# Side-chain swaps in a minibinder against Thermicanus HypA

The binder covered a largely helical face of the hydrogenase maturation factor HypA from Thermicanus. This surface ran from a basic patch near the target's N-terminus along a stripe of hydrophobic side chains, and took in a neighboring helix and a patch of strands. The 78-residue minibinder met it with two helices and the acidic loop between them. Nothing was tested at the bench: all structures and binding outcomes here were computed.

Target sequence: MNRREFLRELKKSLIDTVKEVSLPFLEEDAKKIEETIDRLIGVTWVSTGIRGKLEGEHVESVRLGKKEFFLYKKNKEETRGVENRCPQCGSLLHYLSYQRRLKCLSCDKDFHLDTEEGELRLTSAPMKQEEEIWFIGVKKDA

Starting binder: SSEKMIRAIIKRIKRRQSWLKALIKDDDDDDDDGFYSLEELMRAHRAHVKFMIFFMIRYFPDHRRELERLLRDLDIDD

Folding the sequences together gives this model.
């Protein structure tokens, strides 16, 4: 079990317990529980403005304030986002669509979107969809 | 019954605590992409345990002393 799986199971455990004990249980209550946990960790959910389905091989670029993110699906299942900046030198990244890789040309390092592996060490942010709008998780301290 | 439900919830809490201890012991989790720190997960777990116990006390006041003892026994320090 990895750290993301632990947090997912923690949220699920809390929600399930409230449902078992508290009748009635509202969908808004589950949302508040998740938001409380996210706030304790320091995660803020920022709307991307993108609606609807992200296709499995599509890579979307979105600007959120002064930052730009690439949005993609890892292994056709989980939607992820990474900032369009090399963590070592700060250069903008180049998307190699045929290879599904992001590359920092200055450092000559790359990051493969399907595996999230490579010499370019990007920290992928979590994504969620509420009311068909995609949100990206952003940490204030990172 | 209320006792059966409380025991199930306590087992759930202890299971999560064991998983967190395993994560802390295994610093070399290759699937960790660095977005969540172990300290953040410990903080979330501590809040989860406190919430669950206070929540159970609210709905099962006859078990208050047992639940308060459990909170002390499960006290998770930094």
């Amino acid at each position: 079990m990895n750290r993301r799986e632990f947090l997912r199971e923690l949220k699920k455990s809390l929600i399930d317990t409230v449902k078992e004990v508290s009748l009635p249980f509202l969908e808004e209550d589950a949302k508040k529980i998740e938001e409380t946990i996210d706030r304790l960790i320091g995660v803020t959910w920022v709307s991307t403005g993108i609606r609807g389905k992200l296709e499995g091989e599509h890579v979307e670029s979105v600007r959120l304030g002064k930052k730009e993110f690439f949005l993609y699906k890892k292994n056709k299942e989980e939607t992820r986002g990474v900032e369009n900046r090399c963590p070592q030198c700060g250069s903008l990244l180049h998307y190699l669509s045929y290879q599904r890789r992001l590359k920092c040309l200055s450092c000559d390092k790359d990051f493969h979107l399907d595996t999230e592996e490579g010499e370019l060490r990007l920290t992928s942010a979590p994504m969620k969809q509420e009311e068909e709008i995609w949100f990206i998780g952003v940490k204030k301290d990172a | 019954s209320s006792e059966k439900m409380i025991r199930a919830i306590i087992k759930r809490i202890k299971r999560r605590q064991s998983w967190l201890k395993a994560l802390i012991k295994d610093d070399d989790d290759d699937d960790d992409d660095g977005f969540y720190s172990l300290e953040e997960l410990m903080r979330a777990h501590r809040a989860h345990v406190k919430f669950m116990i206070f929540f159970m006390i609210r709905y099962f006041p006859d078990h208050r002393r047992e639940l308060e003892r459990l909170l002390r026994d499960l006290d998770i320090d930094d």

Each variant carried one swap, made in the best design so far and compared with it.

## L41M

Swapping L41 for methionine, in the binder's second helix, sent computed binding sharply down. The leucine had packed against target R3, F6 and L7, whereas the variant could not be placed on the target with confidence. Methionine is also hydrophobic, but it is unbranched and more flexible, so the site may depend on leucine's compact shape.

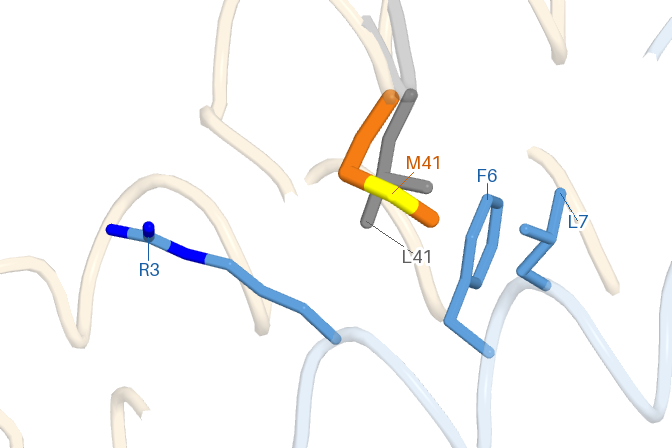
Binder swap L41M beside target R3, F6 and L7, with the old side chain in gray, the new one in orange and target residues in blue. Only one of the repeated predictions is pictured each time, with dashes for its possible hydrogen bonds; the text goes by what most predictions agree on, which may be fewer bonds.

## L38K

L38K, also in the second helix, was predicted to be very harmful. Binder L38 had rested against target R3, and with lysine there no reliable binding arrangement emerged. An arginine offers a nonpolar stem to pack against but ends in a positive charge, which plausibly repelled the lysine.

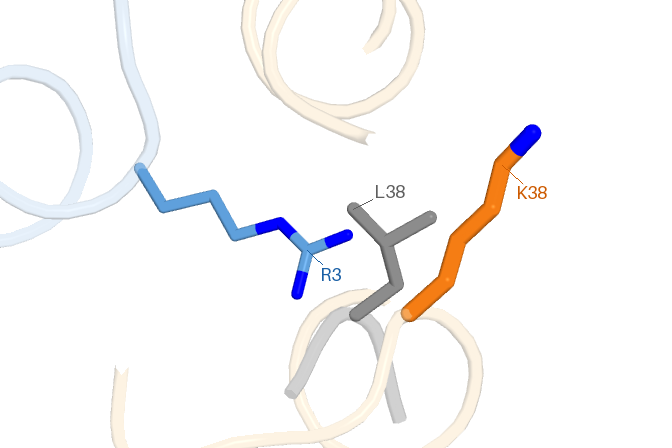
L38K near target R3, with the variant laid onto the earlier design's pose.

## L38I

Isoleucine in place of binder L38 left computed binding about level. It touched target R3 as leucine had, although binder R16 lost its hydrogen bond to the backbone of target E9. An uncharged aliphatic side chain of the same size appeared to serve equally well. With no gain, the starting design stayed in place.

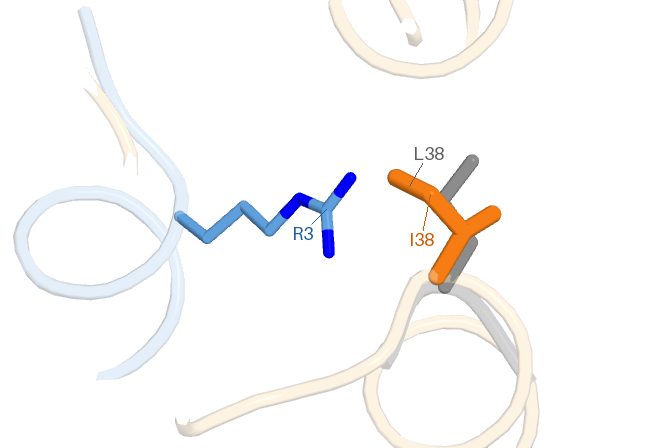
L38I next to target R3.

## H48T

Computed binding went up with H48T, in the middle of the binder's second helix. Histidine had packed on target L10 and L14, and threonine kept both partners. Elsewhere, binder R16 gained a hydrogen bond to target S13, and binder L23 reached target R3.

Threonine is smaller and carries a methyl group, so it may have sat more comfortably against the leucines than a polar ring did, letting the first helix settle too. The swap was carried forward.

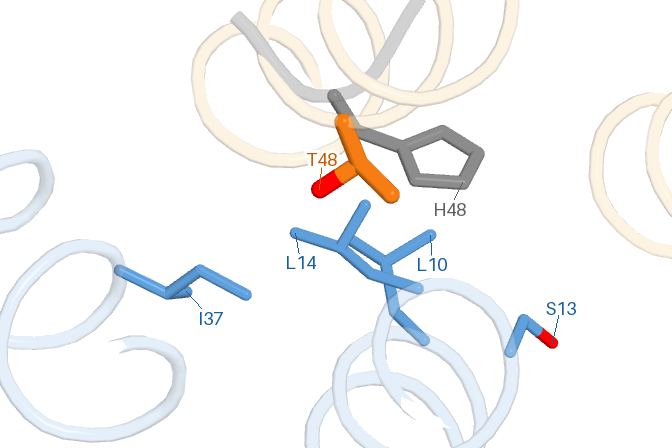
H48T with target L10, S13, L14 and I37.

## Y36E

Y36E, in the binder's loop, was predicted to do severe harm. The tyrosine had packed against target R4, L7 and I41 while its backbone hydrogen-bonded to target R3. The glutamate variant gave no trustworthy pose. A negative charge might seem suited to the nearby arginines, but it apparently could not replace a broad ring lying against hydrophobic side chains.

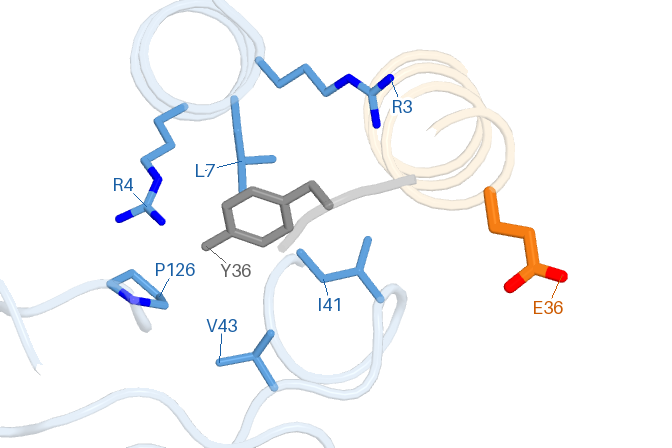
Y36E laid onto the earlier design's pose, among target R3, R4, L7, I41, V43 and P126.

## L38Y

With tyrosine replacing binder L38, computed binding went down. The ring still contacted target R3, and binder F55 picked up target S22. In the first helix, however, binder R12 lost its packing on target S13 and binder L23 came away from target F6. The extra bulk may have disturbed how that helix sat. Of the residues tried at this position, the medium aliphatic ones fared best.

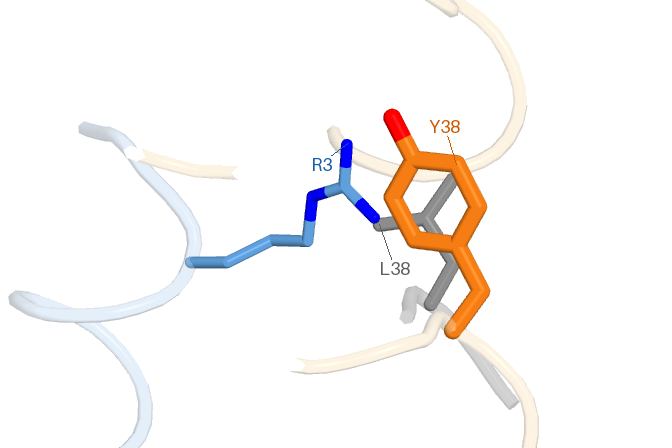
L38Y against target R3.

## Y59H

At the end of the binder's second helix, Y59H was predicted to be harmless. In the best design so far, tyrosine lay against target V21 and S22, while histidine touched only V21. The full reach of tyrosine therefore seemed dispensable, but the smaller ring brought no advantage and was not kept.

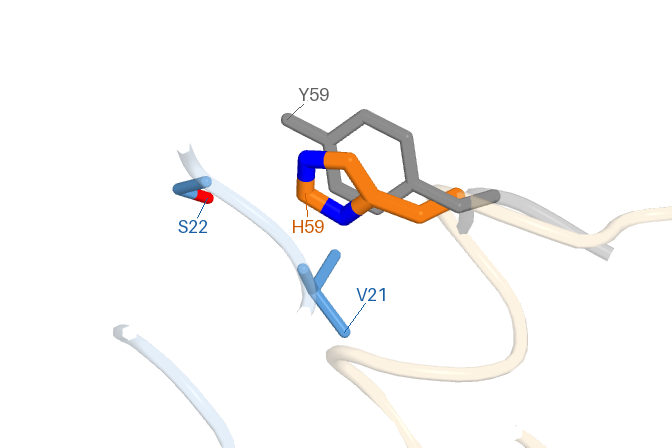
Y59H beside target V21 and S22.

## L41W

Computed binding fell steeply when binder L41 became tryptophan. Leucine's packing against target R3, F6 and L7 gave way to a complex too uncertain to interpret. The large, rigid indole was probably hard to accommodate there. Together with L41M, this suggested that the position needed a particular shape as well as hydrophobicity.

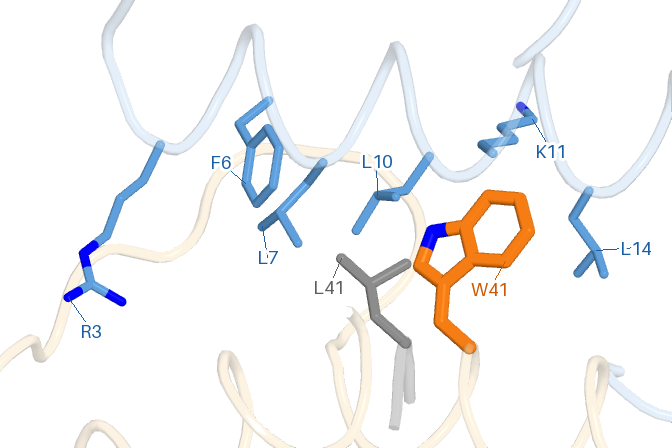
L41W with target R3, F6, L7, L10, K11 and L14.

## Y36Q

Glutamine at binder Y36 was predicted to be strongly harmful. As with glutamate, no dependable pose remained to show what became of the contacts with target R3, R4, L7 and I41. Glutamine is neutral, so charge alone could not account for both results. Either residue could in principle make the backbone hydrogen bond, leaving loss of the aromatic ring as the likelier shared cause.

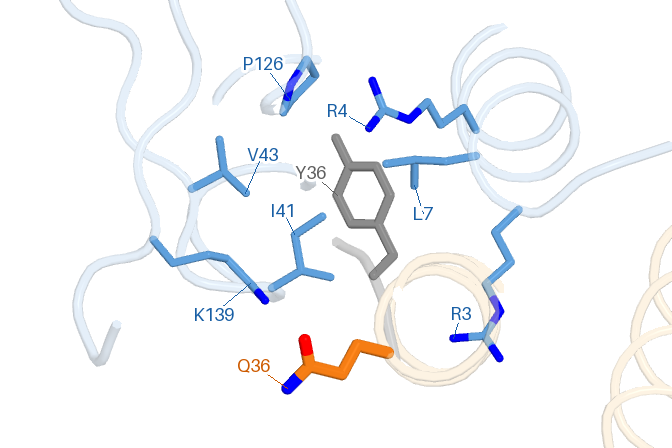
Y36Q laid onto the earlier design's pose, with target R3, R4, L7, I41, V43, P126 and K139.

## E40Y

The swap E40Y, in the binder's second helix, brought a large drop in computed binding. Glutamate had packed on target I41 and formed a salt bridge with target K139, and the tyrosine variant had no convincing placement. Tyrosine can pack against isoleucine but offers lysine no countercharge. The lost charge, the added bulk or both could have been responsible.

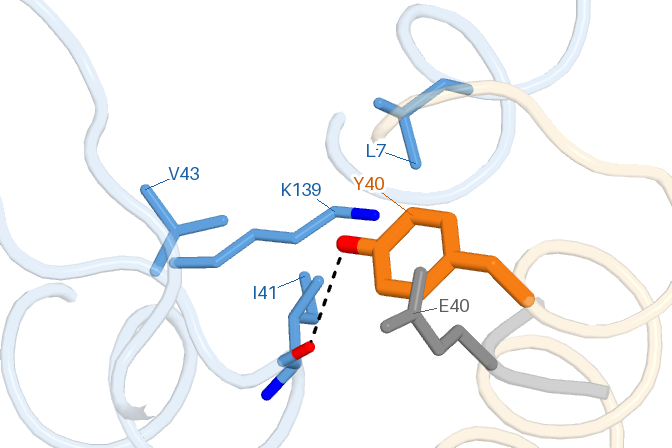
E40Y near target L7, I41, V43 and K139.

## R16N

R16N, in the binder's first helix, hardly moved computed binding. Arginine had packed against target E9, formed a salt bridge with it and hydrogen-bonded to target S13. The shorter asparagine kept only the bond to S13, and the neighboring binder R15 gained one to the same serine. The salt bridge thus seemed expendable in this pose, perhaps helped by that compensation. Arginine was retained.

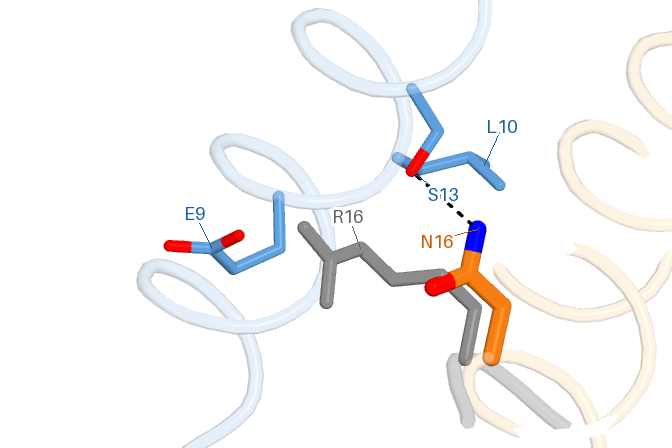
R16N with target E9, L10 and S13.

## Y59A

Trimming binder Y59 to alanine was predicted to be highly harmful. The tyrosine had covered target V21 and S22, and without it the binder's position became uncertain. Since histidine had been tolerated, the site apparently accepted a smaller side chain but needed more than a methyl group.

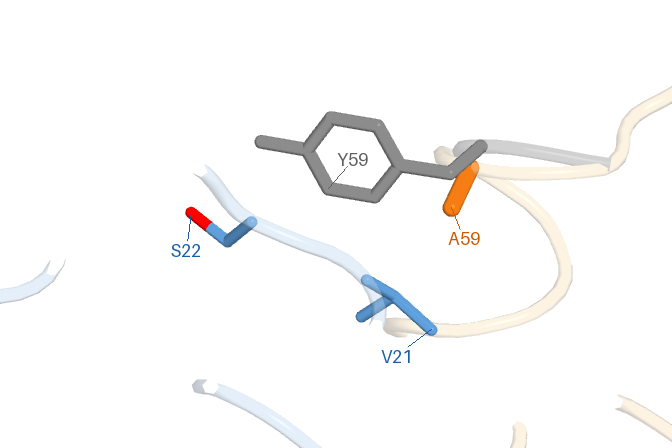
Y59A laid onto the earlier design's pose, near target V21 and S22.

## M52Q

Glutamine for M52, in the binder's second helix, was predicted to be harmless. It preserved methionine's packing on target L14 and T17 and added hydrogen bonds to T17 and to the side chain and backbone of target S13.

Binder R16 gained packing on target F6 and L10, and binder R43 on target L40. Against that, binder R12 lost its contact with S13 and its hydrogen bond to T17, and R16 lost its salt bridge to target E9. The gains and losses seemed to cancel, and methionine stayed.

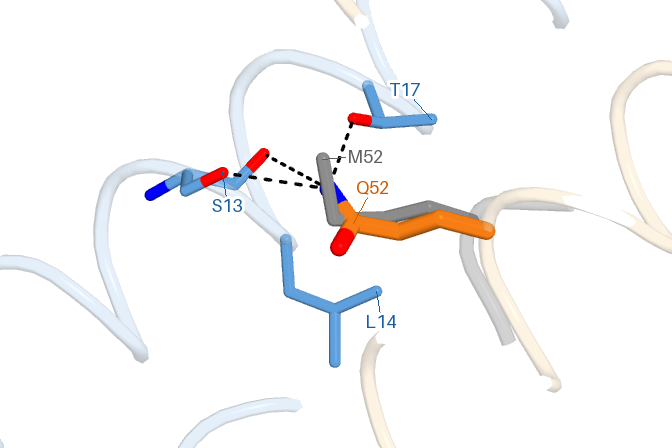
M52Q alongside target S13, L14 and T17.

## L20Q

Computed binding went far down with L20Q in the binder's first helix. Leucine had packed on target F6, while the glutamine variant yielded no credible complex. The two side chains are similar in size, so polarity was the probable cause. An amide set against a phenyl ring gives up contact with water without finding a good hydrogen-bond partner.

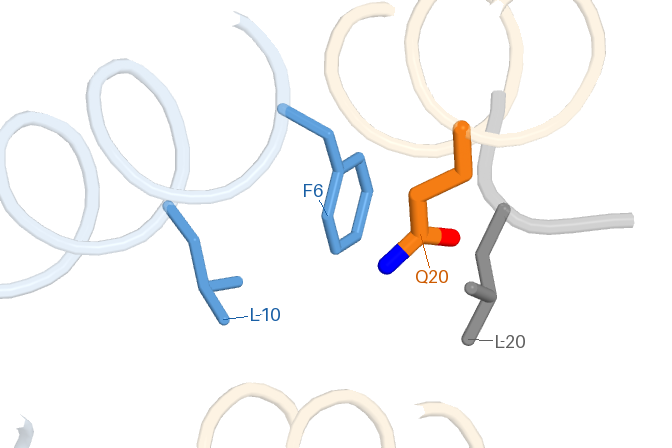
L20Q laid onto the earlier design's pose, beside target F6 and L10.

## Y59N

Replacing binder Y59 with asparagine was predicted to be helpful. Tyrosine had touched target V21 and S22, but asparagine packed on target F25 and the binder's pose shifted. Binder I9 gained target V21, while binder R16 gained packing on target L14 and a hydrogen bond to the backbone of target S13. Binder M5 left target E20, and binder R12 lost its contacts with target S13 and T17.

The benefit may have come from this broader reseating. Asparagine could be small enough to permit it while still offering a contact that alanine could not, though the contacts did not fully explain why these substitutions differed so much. Y59N joined H48T in the best design so far.

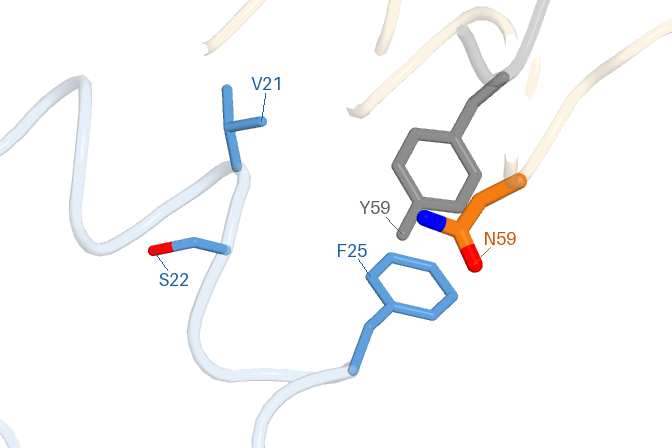
Y59N with target V21, S22 and F25.

## W19Q

W19Q, in the binder's first helix, lowered computed binding. In the shifted pose tryptophan packed on target L10, whereas glutamine touched target F6 instead. Binder D33 gained contact with target R4, but binder M56 lost target V21. A slim polar side chain was probably a poorer cover for this hydrophobic stripe than the broad indole.

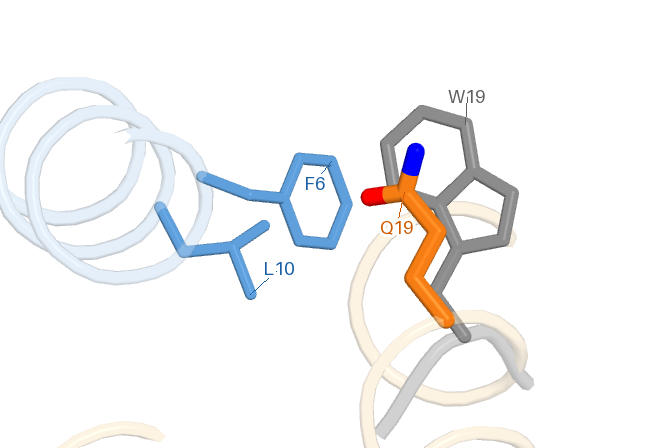
W19Q near target F6 and L10.

## M52Q with N59 present

Made in the design carrying N59, M52Q again left computed binding essentially unchanged. Methionine now packed on target T17, V18 and V21. Glutamine instead packed on target L14 and T17 and hydrogen-bonded to target S13 and T17, as it had earlier.

The pose moved as well. Binder M5 returned to target E20 and V21, and binder R16 touched target F6, while the contacts that I9 and R16 had gained with Y59N were lost. Extra hydrogen bonds again brought no net predicted benefit, and the swap was not adopted.

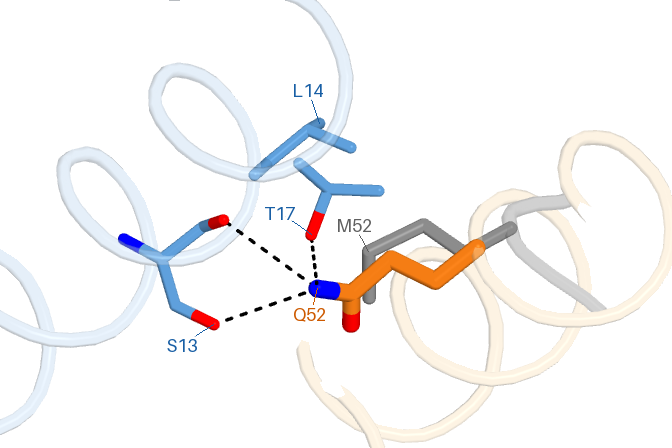
M52Q with target S13, L14 and T17, the old binder laid onto the new pose.

## H45Y

H45Y, in the binder's second helix, was predicted to be harmful. Histidine had only grazed target L14, whereas tyrosine packed against target F6 and L10 and the pose shifted. Binder M5 and R12 regained earlier contacts, but binder I9 lost target V21, and binder R16 lost target L14 and the backbone of S13.

The larger ring may have gained its packing at the expense of the overall fit. The same I9 and R16 contacts had been lost harmlessly with M52Q, however, so their loss alone did not explain the decline.

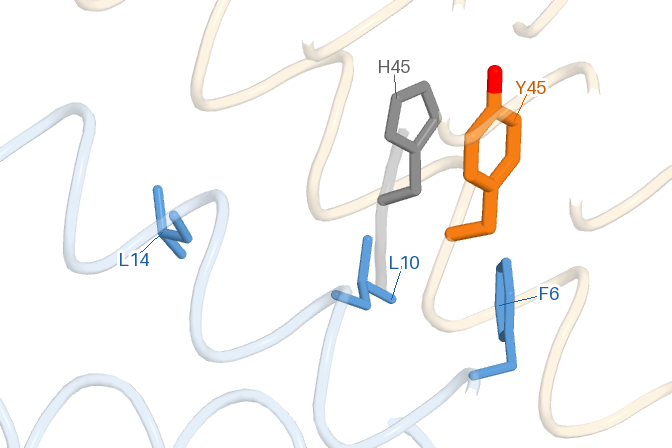
H45Y against target F6, L10 and L14.

## D30W

Tryptophan in place of D30, in the binder's acidic loop, made no appreciable difference to computed binding. Aspartate had had no consistent partner, while tryptophan packed on target R121. The pose shifted, with binder M5 and R12 gaining contacts and I9 and R16 losing them, as with H45Y. An indole can lie favorably against arginine, but this peripheral contact apparently added little overall, and the swap was not kept.

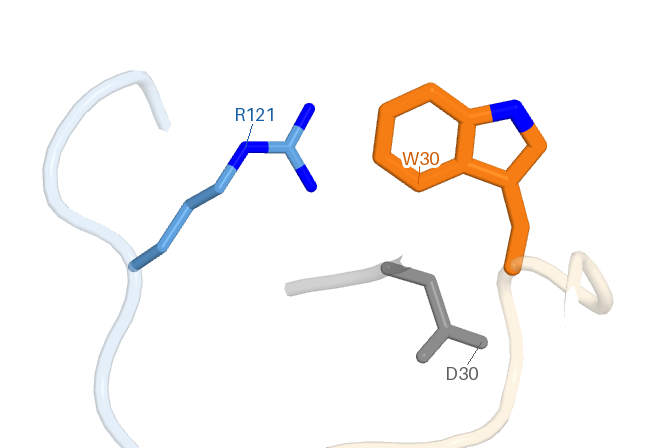
D30W beside target R121, with the old binder laid onto the new pose.

## The resulting design

The best design overall carried H48T and Y59N. Its computed binding was far above that of the starting design, and its interface was predicted with confidence.

Final binder: SSEKMIRAIIKRIKRRQSWLKALIKDDDDDDDDGFYSLEELMRAHRATVKFMIFFMIRNFPDHRRELERLLRDLDIDD

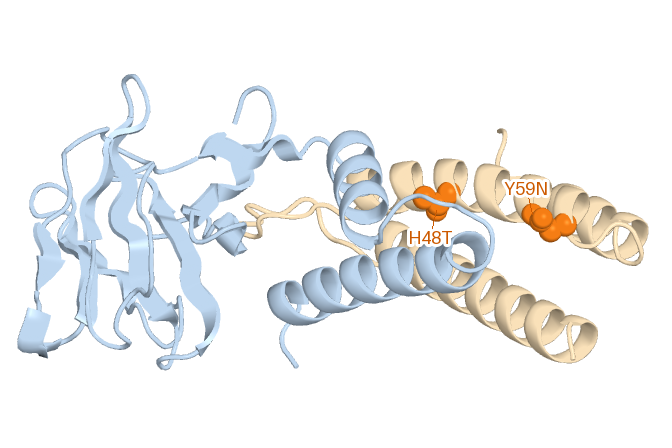
The whole final complex, with the target in pale blue, the binder in pale orange and the side chains that differ from the start as orange spheres.

## What the predictions favor on this target

The predictions favored closely fitted nonpolar side chains along the target's hydrophobic stripe. In the final model, binder L41 lay against target L7, L10 and K11, and neither methionine nor tryptophan had been able to replace it. Binder W19 and L20 covered target L10, and glutamine was unfavorable at both. Binder position 38, finally against target L7, had accepted leucine or isoleucine but not lysine or tyrosine.

Around the loop, the predictions favored an aromatic ring at binder Y36, which ended against target R8, K11 and I41, and an acid at binder E40, paired with target K139. Binder F35 packed into the strand patch around target V43, P126 and K139, while binder F51 and F55 covered the stretch from target V18 to L26. These phenylalanines were never varied, so their importance rested on contacts alone.

Both predicted gains came from smaller side chains: threonine at binder position 48, against target L14 and V18, and asparagine at position 59, against target F25. Binder positions 16, 30 and 52 each tolerated the alternative tried without benefiting from it. The changes to avoid were polar replacements at binder positions 19, 20 and 36, a positive charge at 38, bulkier rings at 38, 40, 41 and 45, and cutting position 59 back to alanine.